User: A phenylalanine at the very end of the chain stands out in this site on a desulfoferrodoxin ferrous iron-binding domain-containing protein from Actinomycetota. The binder is a nanobody, numbered sequentially.

Target: MEVQTATDPAKLTETEEKHIPIIEIEGTEVVVKIGKKAHPMEEDHFIEWIELYQNSHLLSRKNLRPGRKPETLFHLRGEEGSLYAIAFCNKHGAWQSEEIF

Starting nanobody: EVQLVESGGGTVQPGGSLRLSCEVSGTTRNIYAKGWDRQAPGKQRELVATIGFGGRTKYADSVKGRFAISRDKDKNTVYLEMNNLKPEDTAVYYCDVAKKEPFSRRFHHSWGQGTQVTVSS

Predicted complex (target, then binder):
Amino acid sequence: MEVQTATDPAKLTETEEKHIPIIEIEGTEVVVKIGKKAHPMEEDHFIEWIELYQNSHLLSRKNLRPGRKPETLFHLRGEEGSLYAIAFCNKHGAWQSEEIF
Amino acid sequence: EVQLVESGGGTVQPGGSLRLSCEVSGTTRNIYAKGWDRQAPGKQRELVATIGFGGRTKYADSVKGRFAISRDKDKNTVYLEMNNLKPEDTAVYYCDVAKKEPFSRRFHHSWGQGTQVTVSS
């Protein structure tokens, strides 16, 4: 699956602002939001799922439904390694966050 | 605001060891890295070691192989193990917490009050 990333993290395009996952950290909890500007969550255009990866391993996938906020919470289990998230838009494909080391 | 409490400083002979601790409390959201800076008399503050949220460590060249940064994953505590201490390691050591908003290139640093480490022959 081809995964899209920001072309310039300092200067996101409008499409990137709506799709690139944003990771917020609080202790062992992580909230992933899609994206800097909230993505539509309509029946024909929404974020289908969000995955969180640590050390290049999938920790969890969360499925989303239309009508909900384009975000979800993950609980970490004390594992080590960099974090990133991938979100899938049913119209615009997969998008990856910046990596947190 | 974050609160930082350092401990573990003291006076040791060259070749000795110390372990510094920093307890981090308060507003801890979006802490991307924790670490240690030091400032010797008449010198600029310098970065000694960092540990990222994911566990990646970095060290100043002057301490590589002698110092080790670690953390308690269940607590907001970061440690600096200092081995084979030299007189040039004499400094005030500060706990350093770096927060970043997502996609910002600017980190916001908070520092503790510092703990003195003195290495004297």

How does it sit?

Advisor: All structures and outcomes here are computed, with nothing measured experimentally. CDR1 meets the target's I25 and E26, CDR2 lies by L76, L83 and that terminal F101, and CDR3 reaches I22 and E98. Each trial mutates the best nanobody so far, the incumbent.

User: What does G52->L do in CDR2?

Advisor: It is predicted to strengthen binding and joins the incumbent. Glycine only grazes the target's F101, whereas leucine packs against the ring, probably burying hydrophobic surface. The binder's R56 gives up its own packing there.

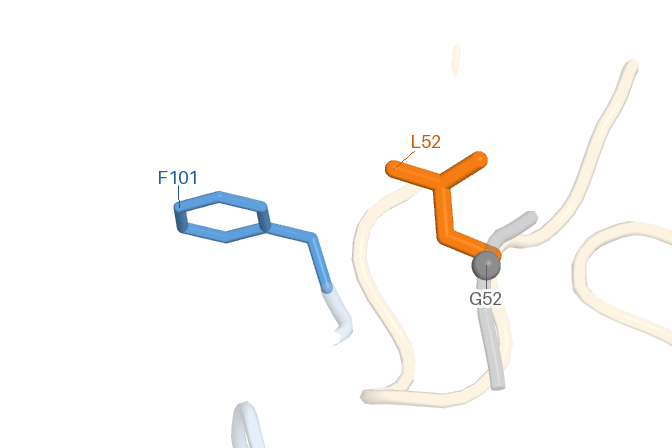
G52->L beside target F101, with the old side chain gray, the new one orange and target residues blue. The close-ups each come from a single predicted structure, whose polar contacts are dashed; some don't hold up in repeat predictions, and the text doesn't count them.

User: And T28->N in CDR1?

Advisor: This variant is expected to be a weaker binder, so threonine stays. Its hydrogen bond to the target's E26 disappears, and asparagine merely brushes I25.

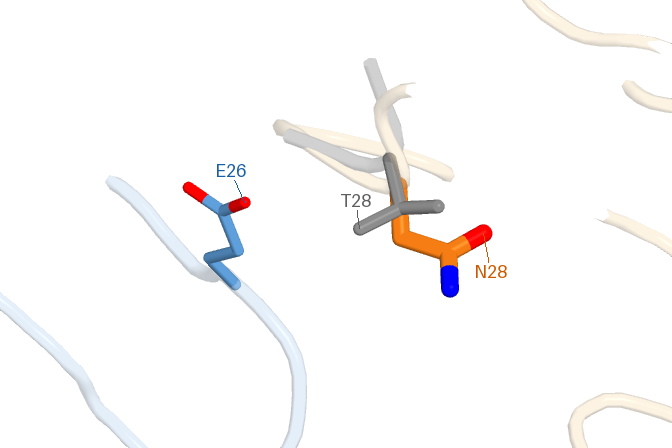
T28->N near target E26.

User: What about F103->Y in CDR3?

Advisor: The mutation is computed to be favorable and is kept. The ring still packs against the target's P9, I20, I22 and E98, trading L12 for S97, and the backbone bond to E98 survives. New hydrogen bonds reach the backbones of P21 and E98, suggesting that the hydroxyl finds polar partners within this largely hydrophobic patch.

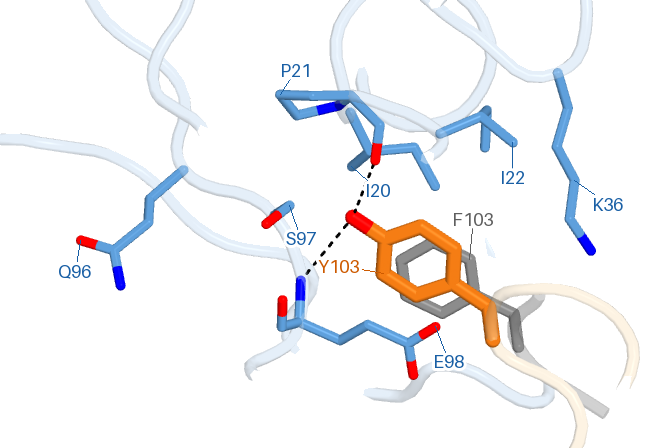
F103->Y among target I20, P21, I22, S97 and E98.

User: K99->R, also in CDR3?

Advisor: Predicted binding is essentially unchanged, and lysine stays. Neither side chain makes lasting contact with the target.

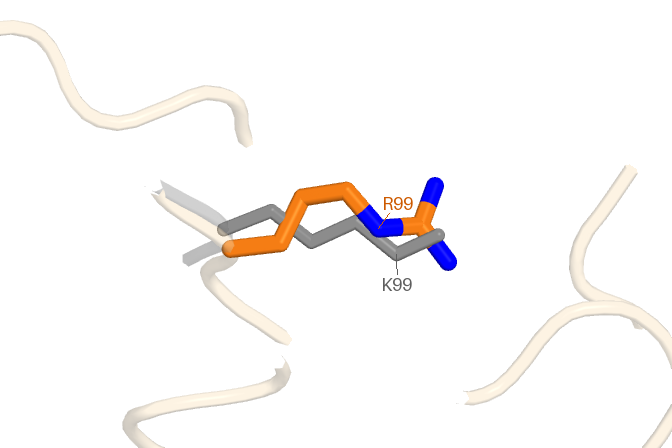
K99->R, with no target residue close enough to draw.

User: How does P102->K fare in that loop?

Advisor: It is predicted to weaken binding greatly and is dropped. Proline rests against the target's I22, while the lysine variant has no reliable placement. Proline's rigidity may hold the loop in shape.

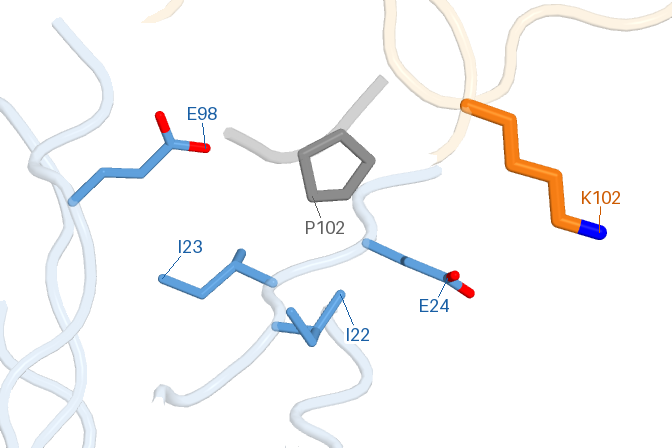
P102->K laid onto the incumbent's pose, near target I22, I23, E24 and E98.

User: And R29->G in CDR1?

Advisor: That is computed to be unfavorable, so arginine remains. It forms a salt bridge with the target's E26 in the starting design, but by now only skims E24, I25 and E26. Glycine gains a backbone hydrogen bond to E26, so the contacts don't explain the loss.

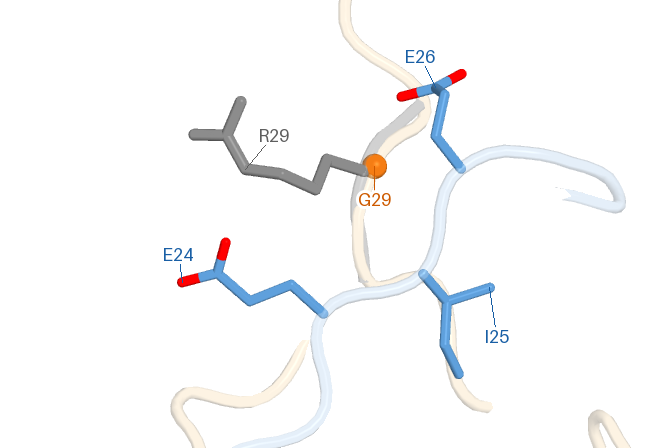
R29->G beside target E24, I25 and E26.

User: What about P102->L?

Advisor: Expect a much weaker binder; proline stays. Leucine touches more of the target, adding I23 and I100 to I22, but the binder's Y103 loses its hydrogen bond to P21. As with lysine, a disturbed loop is a plausible cause.

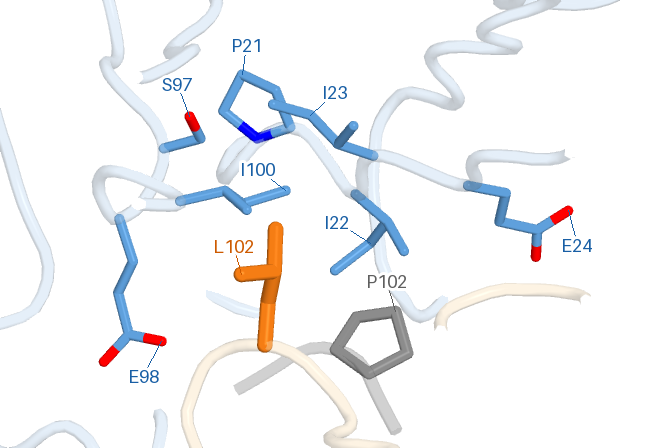
P102->L among target P21, I22, I23 and I100.

User: Suppose L52->Q and G55->K in CDR2 come with Y103->G?

Advisor: The combination is predicted to weaken binding sharply and is discarded. No convincing complex emerges. It removes the leucine against the target's F101 and the ring against I22, and adds a lysine where glycine skims E80. Their separate effects are unknown.

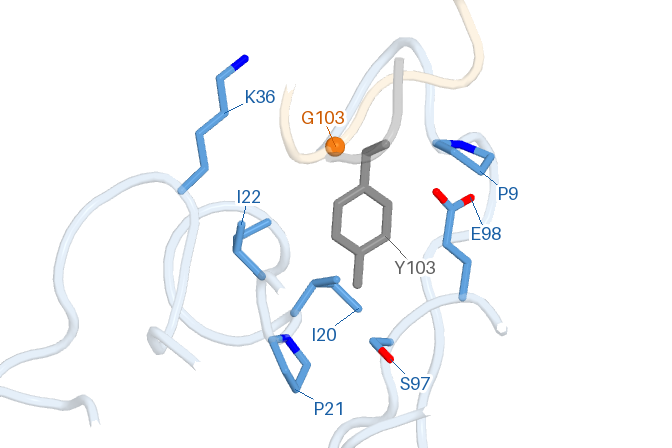
Y103->G near target P9, I20, P21, I22 and E98.

User: And G54->I in CDR2, with P102->E and Y103->S?

Advisor: Together they are computed to be highly unfavorable and are not kept. The binding mode becomes uncertain. Glycine's backbone pairs with the target's G81, where a branched side chain might crowd, but both CDR3 residues against I22 change too.

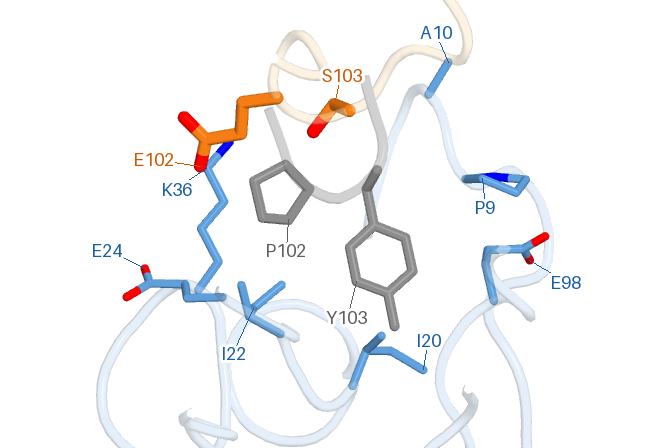
Y103->S and P102->E near target I20, I22, E24 and E98.

User: What of Y32->G in CDR1, with L52->H and Y103->Q?

Advisor: This is expected to be a far weaker binder, and the incumbent stands. The model cannot place it with confidence. The original residues cover the target's I100, F101 and I22 respectively, so lost hydrophobic packing is a likely shared cause.

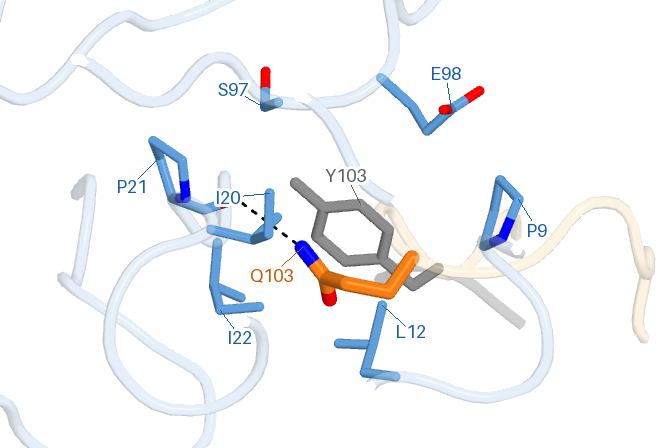
Y103->Q near target P9, I20, I22 and E98.

User: How about Y32->F and L52->Y, with R56->S in CDR2?

Advisor: These are predicted to weaken binding severely, and none is adopted. Phenylalanine still packs on the target's I100, but tyrosine scarcely reaches F101, and serine loses arginine's faint contact with it. Poorer coverage of F101 may matter, though no mutation is isolated.

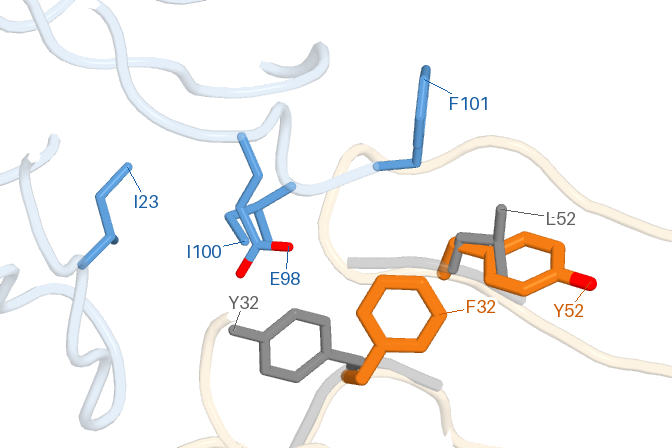
Y32->F and L52->Y near target I100 and F101.

User: N30->I in CDR1?

Advisor: Computed to be very unfavorable, it is set aside. Asparagine holds the backbone of the target's I25 through both its own backbone and its side chain. Isoleucine cannot supply the side-chain bond, which may be why no dependable pose appears.

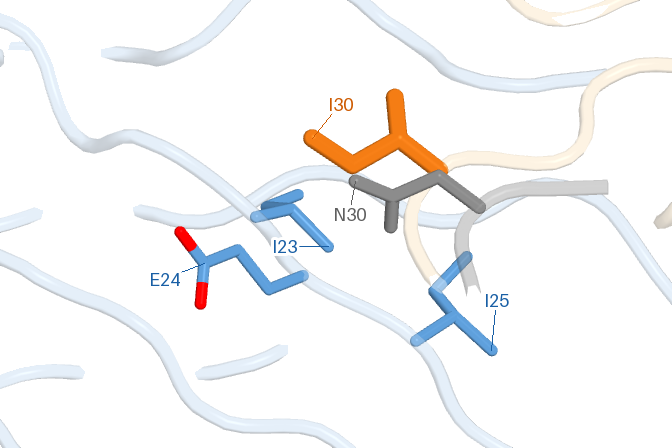
N30->I beside target I23, E24 and I25.

User: What does Y103->D do?

Advisor: It is predicted to weaken binding greatly, so tyrosine stays. Aspartate loses the ring's packing and hydrogen bonds and contacts the target's K36 instead. The binder's P102 newly meets E24, and R105 meets P9, suggesting a shift once a short, charged side chain replaces the ring.

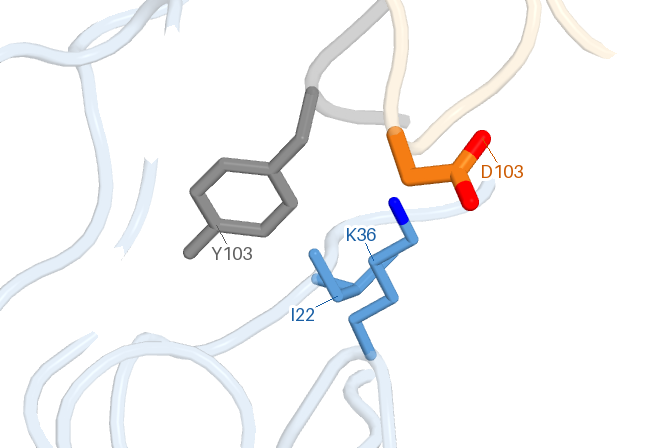
Y103->D near target I22 and K36, with the old binder laid onto the new pose.

User: And F53->Y in CDR2, with K100->R and R106->E in CDR3?

Advisor: This variant is expected to be a stronger binder and becomes the incumbent. Tyrosine keeps the packing against the target's I25, L76 and L83 and adds a hydrogen bond to G27's backbone, while giving up I100 and a backbone bond with F101. Arginine preserves the salt bridge to E98, position 106 stays clear of the target, and the binder's Y32 gains contact with I25. The new hydrogen bond may help, but the credit cannot be divided.

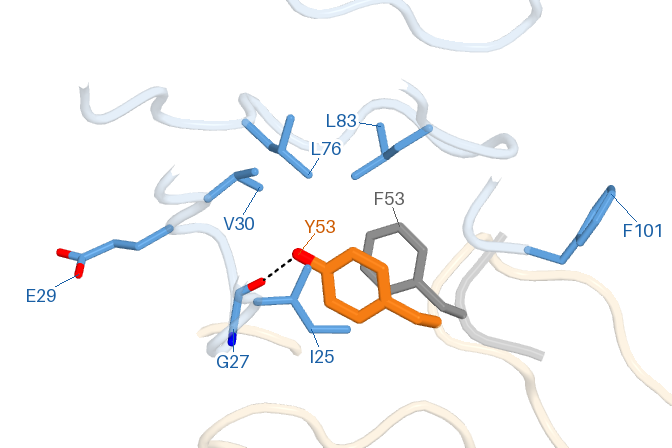
F53->Y among target I25, G27, L76 and L83.

User: What about Y32->W?

Advisor: The mutation is computed to be strongly unfavorable and is dropped. Tyrosine fits against the target's I25 and I100, whereas the tryptophan variant has no trustworthy pose. The larger ring may not fit.

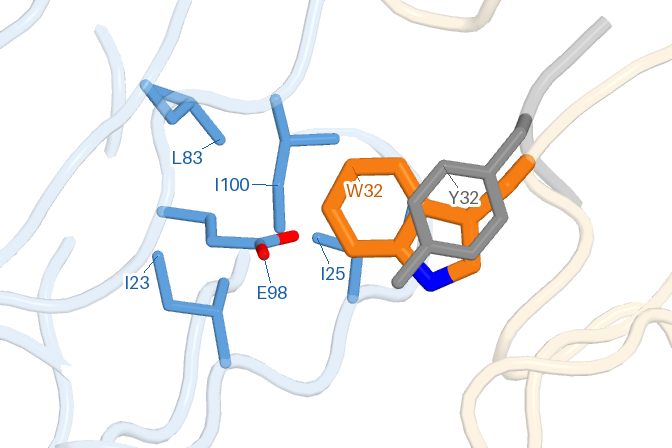
Y32->W near target I23, I25 and I100.

User: L52->M?

Advisor: It is computed to be about neutral, and leucine stays. Methionine makes only light contact with the target's F101, and the binder's R29 loses the packing it has by now on E24. The contacts don't explain why this costs so little.

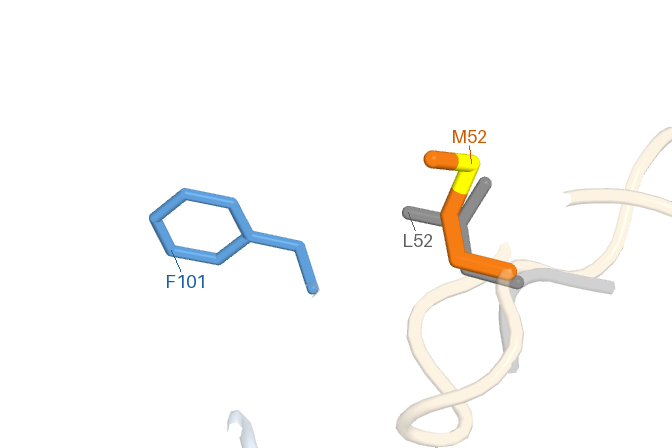
L52->M beside target F101.

User: And N30->H?

Advisor: A much weaker binder is expected, so asparagine is retained. Again the complex is poorly defined. Histidine can form hydrogen bonds, so reaching the backbone of the target's I25 seems to need asparagine's size and geometry as well as polarity.

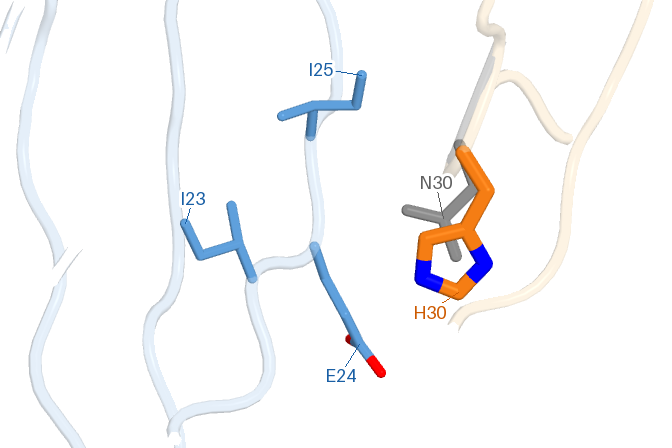
N30->H laid onto the incumbent's pose, beside target I23, E24 and I25.

User: How does Y103->H fare?

Advisor: It is predicted to weaken binding drastically and is not kept. No reliable pose remains. Histidine's smaller, more polar ring probably neither covers the target's I20 and I22 well nor reaches P21's backbone.

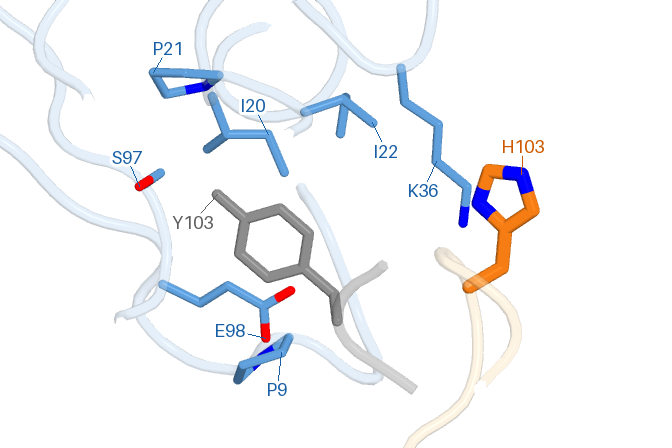
Y103->H laid onto the incumbent's pose, near target I20, P21, I22 and E98.

User: Which design comes out best?

Advisor: The one carrying G52->L, F53->Y, K100->R, F103->Y and R106->E. It is expected to be a far stronger binder than the start, and its interface is modelled with confidence.

Final nanobody: EVQLVESGGGTVQPGGSLRLSCEVSGTTRNIYAKGWDRQAPGKQRELVATILYGGRTKYADSVKGRFAISRDKDKNTVYLEMNNLKPEDTAVYYCDVAKREPYSREFHHSWGQGTQVTVSS

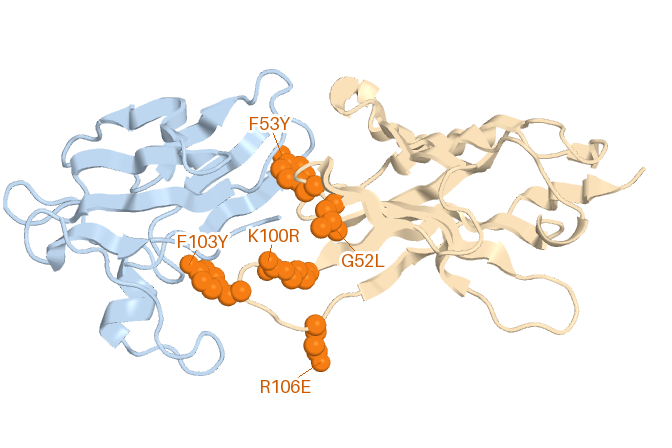
The final complex, with the target pale blue, the binder pale orange and side chains that differ from the start as orange spheres.

User: What does this target want from a binder?

Advisor: The predictions favor hydrophobic packing combined with hydrogen bonds to the target's backbone. In CDR3, that means proline at 102 against the target's I22, tyrosine at 103 reaching P21 and E98, and a positive side chain at 100 for E98.

In CDR2, they favor leucine or methionine at 52 beside the target's F101, and an aromatic ring at 53 against I25, L76 and L83. The binder's G54 pairs with the target's G81, and framework R71 forms a salt bridge with E80, though neither is tested alone. In CDR1, they favor threonine at 28 for the target's E26, arginine over glycine at 29, asparagine at 30 for I25's backbone, and tyrosine at 32 against I25 and I100.

They argue against replacing the binder's N30 or P102, enlarging the ring at 32, or putting a small or charged residue at 103. Extra contacts are no guarantee of stronger predicted binding when existing hydrogen bonds are lost.